# Designing a minibinder against ribosomal protein bS6

The target is small ribosomal subunit protein bS6 from Chitinophagaceae.

Target sequence: MNNYELMVIFTPVLSEEDFKASQKKYEDFIAENGGGTVHSAPWGLKSLAYPIQKKTTGIYWILEYTGPSDLNEKLKIQLLRDEQVMRHMVTRLDKYAVEYNYKKRNGGFAVTEKTEG

Starting binder sequence: SKERKMLEAFAKRLQKLLKLPYGDKISVSVKVERDGKNLRLVIRWKGDMSPEDVEKFKKLRRDFINQ

The two are predicted to dock like this:
Amino acid sequence: MNNYELMVIFTPVLSEEDFKASQKKYEDFIAENGGGTVHSAPWGLKSLAYPIQKKTTGIYWILEYTGPSDLNEKLKIQLLRDEQVMRHMVTRLDKYAVEYNYKKRNGGFAVTEKTEG
Amino acid sequence: SKERKMLEAFAKRLQKLLKLPYGDKISVSVKVERDGKNLRLVIRWKGDMSPEDVEKFKKLRRDFINQ
Repeated sequence: MNNYELMVIFTPVLSEEDFKASQKKYEDFIAENGGGTVHSAPWGLKSLAYPIQKKTTGIYWILEYTGPSDLNEKLKIQLLRDEQVMRHMVTRLDKYAVEYNYKKRNGGFAVTEKTEG
Repeated sequence: SKERKMLEAFAKRLQKLLKLPYGDKISVSVKVERDGKNLRLVIRWKGDMSPEDVEKFKKLRRDFINQ
């Protein structure tokens, strides 16, 4: 049983109803395959610096979940077959990432940054 | 320290999340560095982006950090 994060960028032509249905579909799939949702973050529509499939916006969804190590192969197949999904990525979270996410949700703390390009 | 380890874990996650919409079009590196008494994230990117595209990248960065 490991901790993971799924990031999905859906096509921007997705209705709010279809966006919610897609979230439920993937959360149900995870639950049916021995996993569980920790936190669902439907970020919604965001501008893209580079077009994806000629779209300049995309609908972002970020899901923290748990599951057995073989869940992700099954989940990836579902995501790759989904025409509404423009991009996806699964990242394994170690205990420090899980703790960071928990603290951020439960009070937050300031993170300073510098960006160079 | 525990704080540094948490920030390093977030940095790895942030690097992947910032790169996702761009694929191979840009490279992104996120690292933890000391700034005086405090730790901060240093985000370095390379790629051919207009000033407008850079602002979209920076907005995405802020959204992930502040979620």

Every structure and binding outcome here comes from computational prediction, and none has been measured.

## The binder's first helix and the loop after it

Imagine a candidate that differs from the starting binder only by Phe10Leu + Leu20Val. How would its predicted affinity compare?

It is lower, so the starting binder remains the working design. The binder's Leu10 keeps the contact with target Tyr100 and adds target Val111. Its shorter Val20 still meets target Met7, Arg87 and Met89 but no longer reaches Ile9 or His88. Poorer filling of that patch may explain the drop, though neither mutation is tested alone.

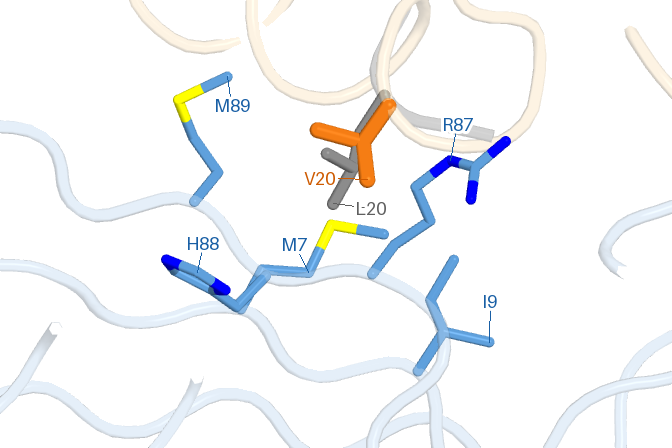
Leu20Val beside target Met7, Ile9, Arg87, His88 and Met89, with the old side chain gray, the new one orange and target residues blue. Each close-up shows one of several predicted models, with close polar atoms joined by dashes; the text counts only contacts that most of the models share.

Is the Ala9Phe + Phe10Asn candidate predicted to bind worse than the working design?

Yes, it is. In the binder's first helix, Phe9 gives up target Tyr96 for Leu93 and Tyr100, while Asn10 hydrogen-bonds to that same Tyr100. A small polar amide may be a poor substitute for a ring lying against this tyrosine.

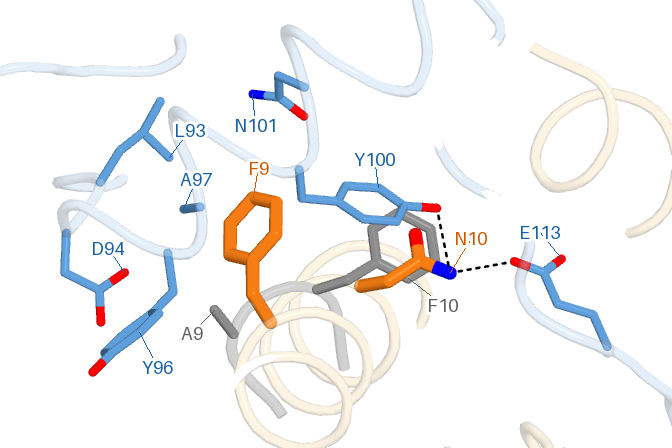
Ala9Phe + Phe10Asn near target Leu93, Tyr96, Ala97 and Tyr100.

Does Pro21Tyr + Arg61Gly leave the modelled affinity intact?

Yes, it is about the same, and the working design stays. The binder's loop residue Tyr21 rests on target Leu48 and Tyr60, which proline only grazes. In the binder's second helix, Gly61 loses a salt bridge to target Glu113 and a hydrogen bond to target Thr115. Either those bonds matter little or new contacts offset them.

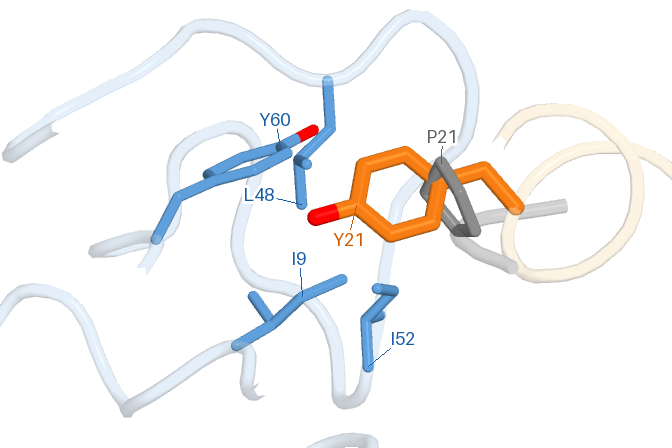
Pro21Tyr among target Ile9, Leu48, Ile52 and Tyr60.

## The binder's second strand and its helices

Does Ile43Tyr + Met49Val reduce predicted binding?

Yes, it reduces it. The binder's second strand pairs, backbone to backbone, with the target's C-terminal strand. Binder Tyr43 keeps its share of that pairing and adds a hydrogen bond to target Glu113, but binder Trp45 lets go of target Glu116 and Gly117. The binder's shorter Val49 also loses target Tyr50. Either loss could be responsible.

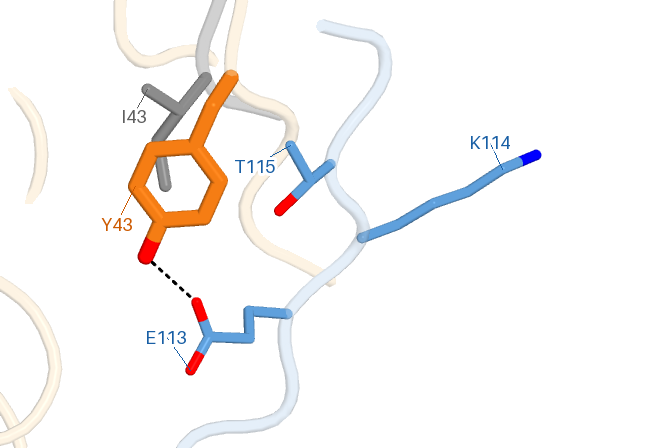
Ile43Tyr alongside target Glu113, Lys114 and Thr115.

How would you describe the impact of Lys5His + Asp63Asn on binding?

It is predicted to be negative. Binder His5 stays against target Tyr96 and gains a hydrogen bond to it. In the binder's second helix, Asp63 lies against target Trp43 and forms a salt bridge with target Lys46, whereas neutral Asn63 hardly reaches either. Losing the charge pair is a plausible cause.

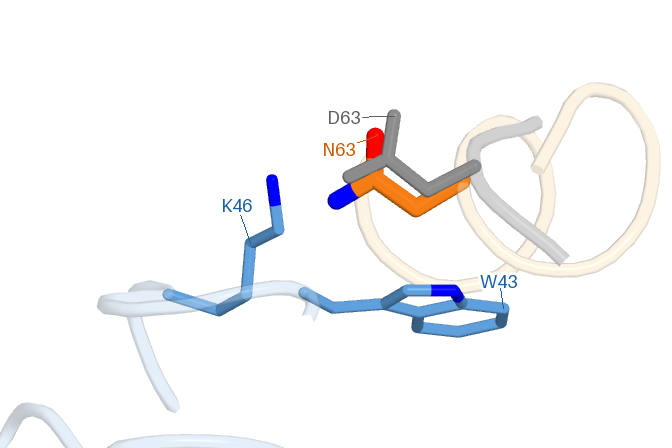
Asp63Asn next to target Trp43 and Lys46.

Suppose the working design takes on Arg13Met + Leu41Thr + Val42Asp. How would its affinity compare?

It is predicted to be far lower, and the binder cannot be placed reliably, so only the old contacts offer clues. Binder Arg13 forms a salt bridge with target Glu5, which methionine cannot do, and a hydrogen bond with target Asn101. Binder Leu41 covers target Val111 from within the paired strand. Making it polar, and putting a charge at neighbouring position 42, might unsettle that strand.

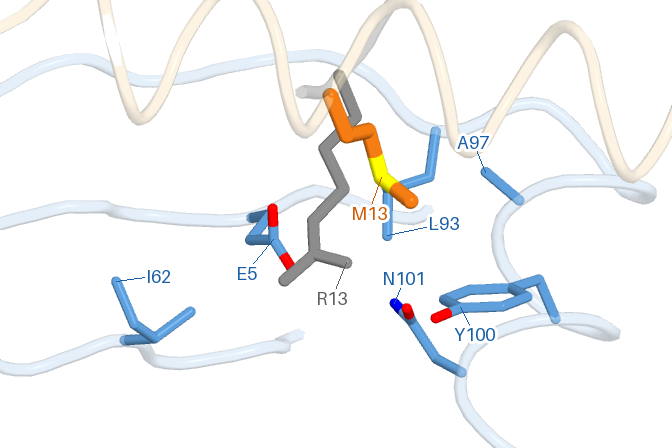
Arg13Met with target Glu5, Leu93 and Asn101.

Is the Ile26Tyr + Trp45Asn candidate worse at binding than the working design?

Yes, it is modelled as far worse. Binder position 26 only brushes target Tyr50 with either residue. Binder Asn45 keeps the backbone bond to target Glu116 but loses target Gly117. Such modest contact changes hardly explain so large a drop; the big ring may also support the binder's own fold.

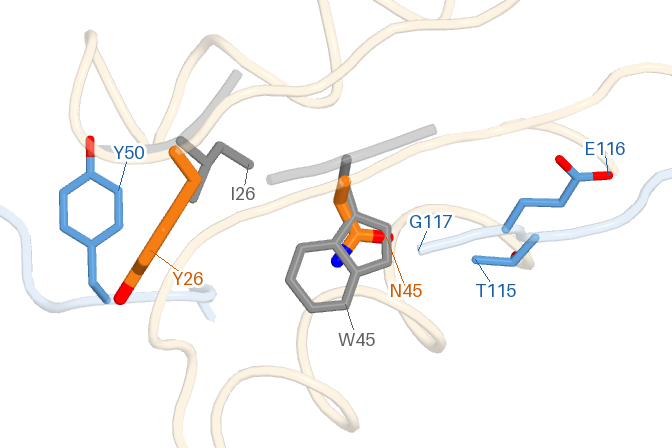
Ile26Tyr + Trp45Asn with target Tyr50, Thr115, Glu116 and Gly117.

## The target's Glu5 patch, Tyr50 loop and C-terminal strand

Does Leu17Arg + Met49Phe leave affinity unchanged?

No, predicted affinity increases, and this candidate becomes the working design. In the binder's first helix, Arg17 retains leucine's contact with target Met7 and adds a salt bridge to target Glu5. Arginine's hydrocarbon stem and charged tip seem suited to this mixed surface. Binder Phe49 sets a ring against target Tyr50 in place of methionine and may contribute too.

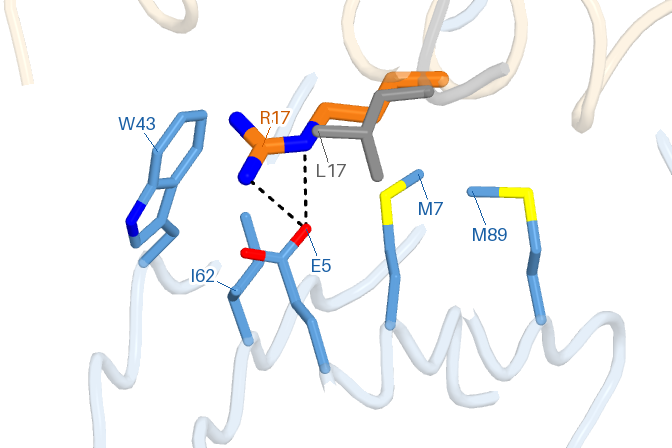
Leu17Arg among target Glu5, Met7, Trp43, Ile62 and Met89.

Does Leu39Phe + Trp45Tyr reduce binding to the target?

No, computed binding increases, and both mutations join the working design. Binder Tyr45 preserves the backbone bond to target Glu116 and spreads across target Thr115, Glu116 and Gly117, where tryptophan rests only on the glycine. Binder position 39 remains at the fringe of target Thr112. The contacts point to the tyrosine, although an indirect effect of Phe39 is possible.

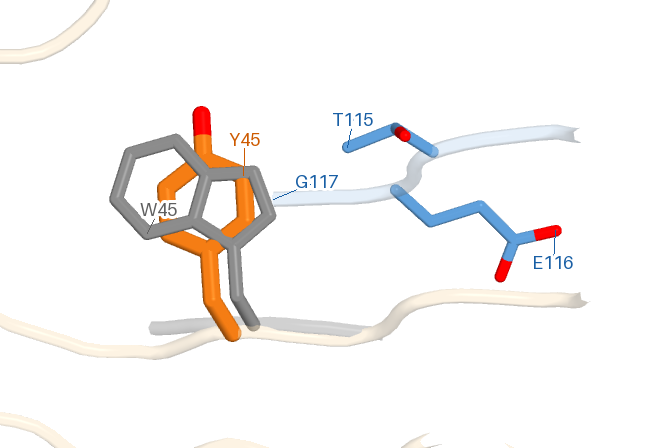
Trp45Tyr beside target Thr115, Glu116 and Gly117.

What impact does Ala9Tyr + Arg13Tyr + Tyr22Ile have on binding?

The prediction is strongly negative, with no dependable bound structure to inspect. Tyrosine at binder position 13 cannot keep the salt bridge to target Glu5, and at position 9 it may crowd target Tyr96 and Ala97. Binder Ile22 removes a ring that lies against target Ala49 and Tyr50. Any of these could contribute.

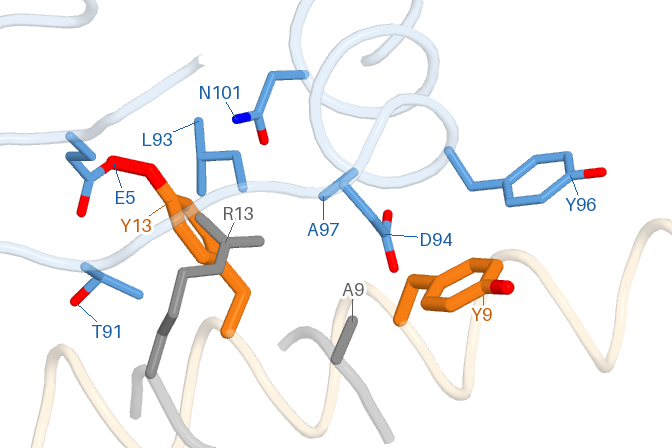
Ala9Tyr + Arg13Tyr near target Glu5, Leu93, Tyr96, Ala97 and Asn101.

Picture a candidate that differs from the working design only by Arg13Phe + Asp53Arg. Where would its affinity stand?

It is expected to be far lower. Binder Phe13 touches target Thr91, Leu93 and Ala97 but forfeits the polar bonds to Glu5 and Asn101. Binder Arg53 gains a hydrogen bond to the backbone of target Ala49 and meets target Tyr50, which binder Phe49 leaves. Methionine, tyrosine and phenylalanine at position 13 all accompany large drops, suggesting that arginine's polar bonds matter, though other mutations are always present.

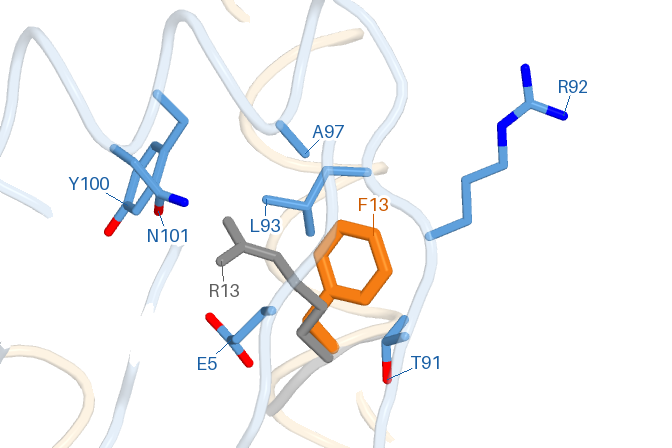
Arg13Phe among target Glu5, Thr91, Leu93, Ala97 and Asn101.

Does the Arg17Phe + Asp53Val + Arg61Ala candidate bind worse than the working design?

No, it is predicted to bind better, and all three mutations carry forward. Binder Phe17 surrenders its salt bridge to target Glu5 but extends from target Met7 to Trp43, Tyr60 and Ile62, a largely hydrophobic cluster that should suit a ring. Binder Arg13 still pairs with that glutamate. Binder Val53 shifts from target Ala49 to Tyr50, and binder Ala61 drops the bonds to target Glu113 and Thr115. As with glycine at position 61, those bonds appear expendable.

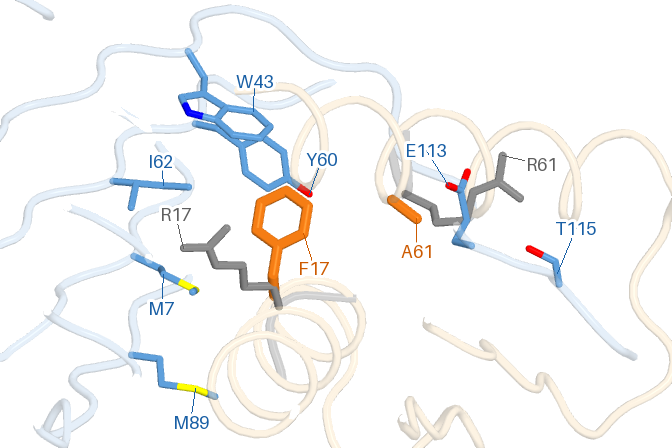
Arg17Phe + Arg61Ala with target Met7, Trp43, Tyr60, Ile62, Glu113 and Thr115.

## The target's Tyr96 helix and the strand beyond it

Does Met6Ile + Lys16Thr + Arg40Tyr leave affinity intact?

Yes, predicted affinity holds, and the mutations are not kept. Binder Ile6 trades target Lys103 for Phe109, while the binder's shorter Thr16 largely withdraws from target Met89 and Thr91. Binder Tyr40 removes a positive charge near target Lys114 but also loses that contact. Small gains and losses may cancel.

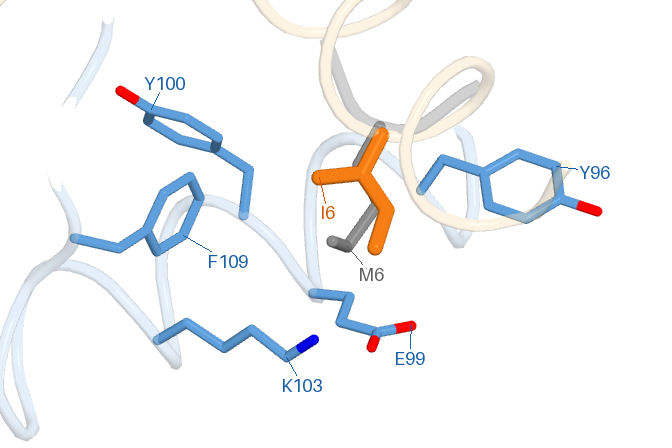
Met6Ile beside target Tyr96, Glu99, Tyr100, Lys103 and Phe109.

Does Tyr45Asn + Lys58Thr + Gln67Met weaken modelled binding?

Yes, it does. Binder Asn45 holds the backbone bond to target Glu116 but leaves target Thr115, which binder Thr58 now scarcely reaches. Binder Met67 touches target Trp43 without glutamine's hydrogen bond. Asparagine at position 45 again accompanies a drop, suggesting that backbone pairing alone is not enough there.

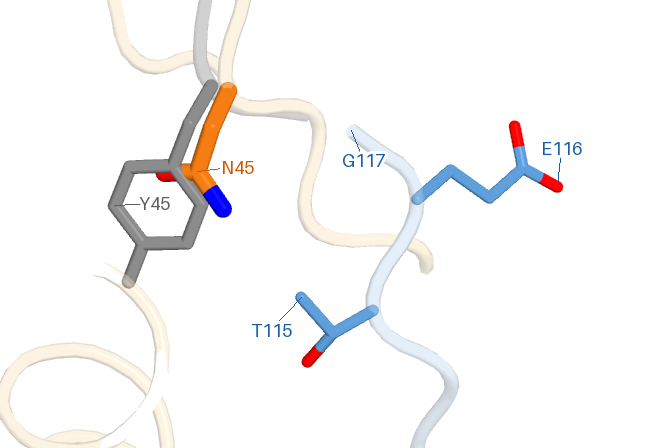
Tyr45Asn next to target Thr115, Glu116 and Gly117.

How would you describe the effect of Leu41Phe + Phe57His on binding?

It is computed to be strongly negative. Binder Phe41 keeps leucine's contacts with target Val111 and Glu113, along with the strand pairing. The binder's more polar His57 nearly loses target Ala49, and its Phe49 parts from target Tyr50. A looser hold on that loop, or crowding by the larger residue 41, may contribute, but the contacts do not clearly account for the size of the drop.

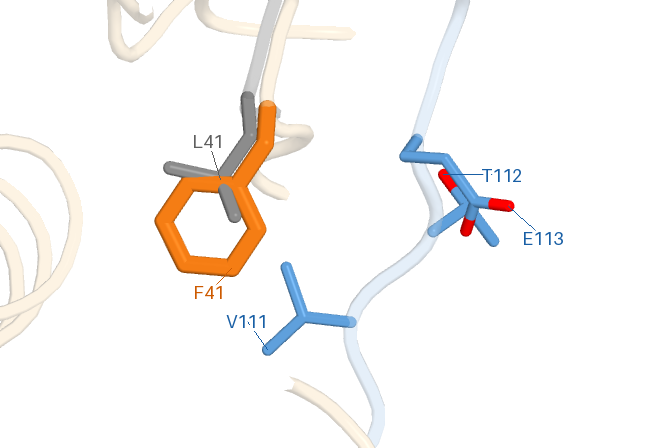
Leu41Phe alongside target Val111, Thr112 and Glu113.

Imagine the working design with Lys5Val + Leu41Phe + Arg62Ile. How would its affinity compare?

It is predicted to be lower. Binder Val5 stays on target Tyr96, but binder Ala9 slips off target Tyr96 and Ala97. Target Glu113 loses both its contact with binder residue 41 and its salt bridge with binder residue 62. Since Leu41Phe is shared with the previous candidate, extra bulk there is a reasonable suspect.

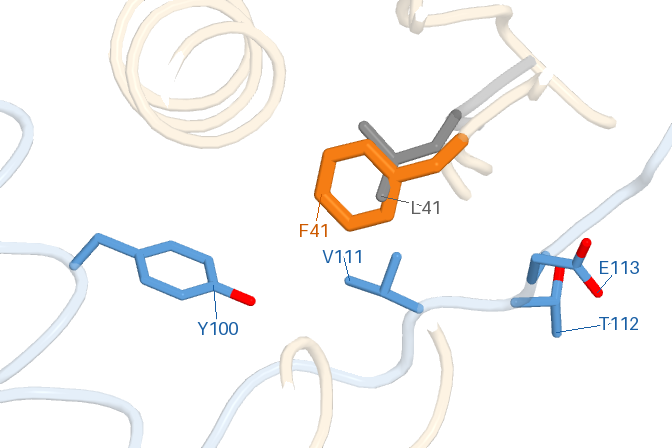
Leu41Phe with target Tyr100, Val111, Thr112 and Glu113.

## Along the binder's two helices

Is the Lys16Phe + Phe17Met + Leu60Phe candidate a worse binder than the working design?

Yes, far worse in the prediction. Binder Met17 keeps target Met7 and Ile62 but loses Trp43 and Tyr60. Binder Phe60 moves from target Lys46 onto those two rings, and binder Phe16 meets the same partners as lysine. The target's aromatic cluster may be better served from position 17 than from 60, though the three effects cannot be separated.

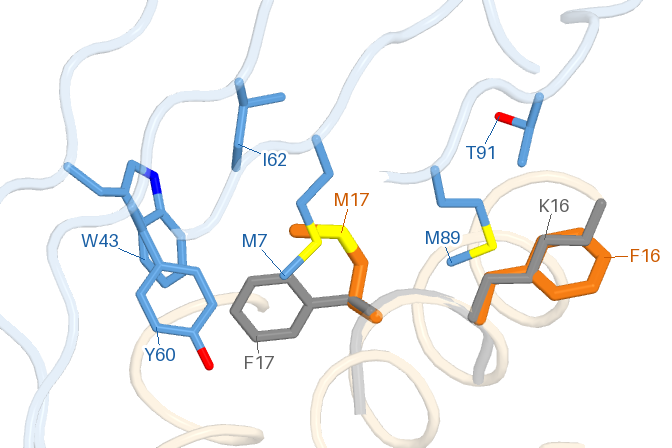
Lys16Phe + Phe17Met among target Met7, Trp43, Tyr60, Ile62, Met89 and Thr91.

Does Lys5Met + Arg62Asp preserve affinity?

Yes, computed affinity is roughly unchanged, and the working design stays. Binder Met5 leans on target Tyr96 as lysine does. Binder Asp62 replaces a salt bridge to target Glu113 with a nearby like charge. That this reversal is tolerated suggests the bridge contributes little.

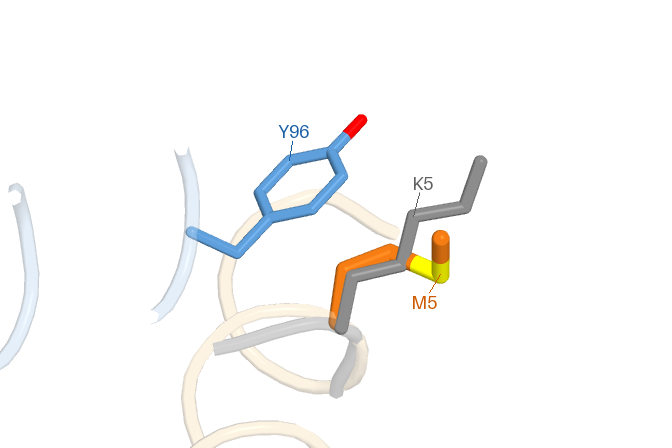
Lys5Met beside target Tyr96.

Does Phe57Tyr + Arg62Asn reduce binding to the target?

No, predicted binding holds, and the candidate is not adopted. Binder Tyr57 maintains the contact with target Ala49, while binder Asn62 makes no lasting contact, again suggesting that the salt bridge is dispensable. Binder Phe49 loses target Tyr50 here too, so that loss alone is unlikely to explain the earlier drops.

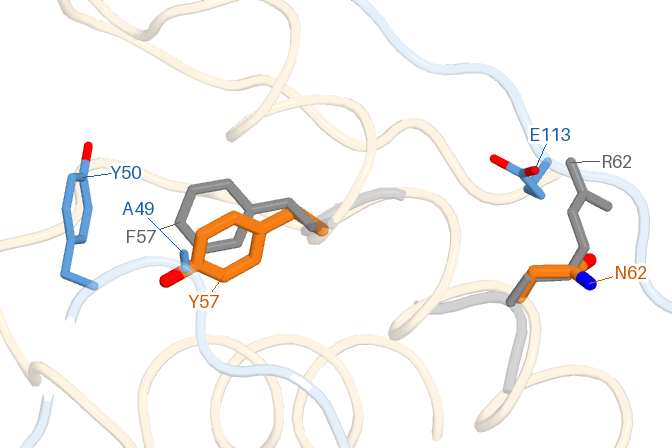
Phe57Tyr + Arg62Asn with target Ala49, Tyr50 and Glu113.

## The whole interface

Which design comes out best?

It is the working design reached with Arg17Phe + Asp53Val + Arg61Ala. Relative to the starting binder it carries Leu17Phe + Leu39Phe + Trp45Tyr + Met49Phe + Asp53Val + Arg61Ala, and it is predicted to bind far better, with a confidently modelled interface.

Final sequence: SKERKMLEAFAKRLQKFLKLPYGDKISVSVKVERDGKNFRLVIRYKGDFSPEVVEKFKKLARDFINQ

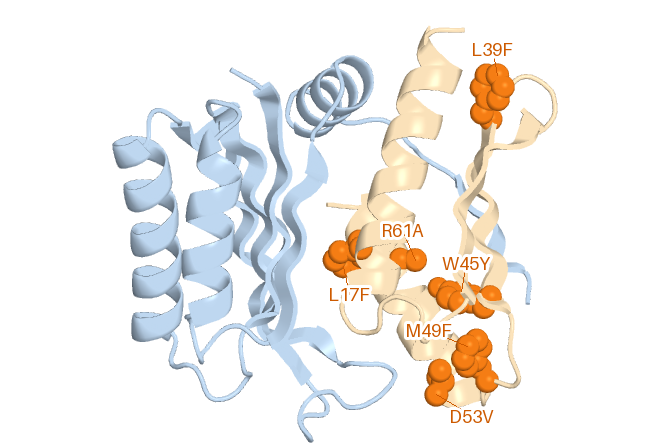
The whole final complex, with the target pale blue, the binder pale orange and side chains that differ from the start as orange spheres.

What does this target want from a binder?

Because the mutations come in groups, each preference is an inference. On the binder's first helix, the predictions favor arginine at 13 to bond with target Glu5 and Asn101, and phenylalanine at 17 against target Met7, Trp43, Tyr60 and Ile62. They also favor keeping binder Phe10 on target Tyr100 and binder Leu20 long enough to reach target Ile9 and His88.

Along the binder's second strand, they favor backbone pairing with target Thr112, Lys114 and Glu116, supported by leucine at 41, isoleucine at 43 and an aromatic residue, preferably tyrosine, at 45. Nonpolar or aromatic side chains at binder positions 49, 53 and 57 suit the target's Ala49 and Tyr50, and an acidic residue at binder position 63 suits target Lys46.

The predictions argue against replacing binder Arg13 with a hydrophobic or aromatic residue, and against asparagine at 45, phenylalanine at 41 or histidine at 57. They show little need for salt bridges from binder positions 61 and 62 to target Glu113.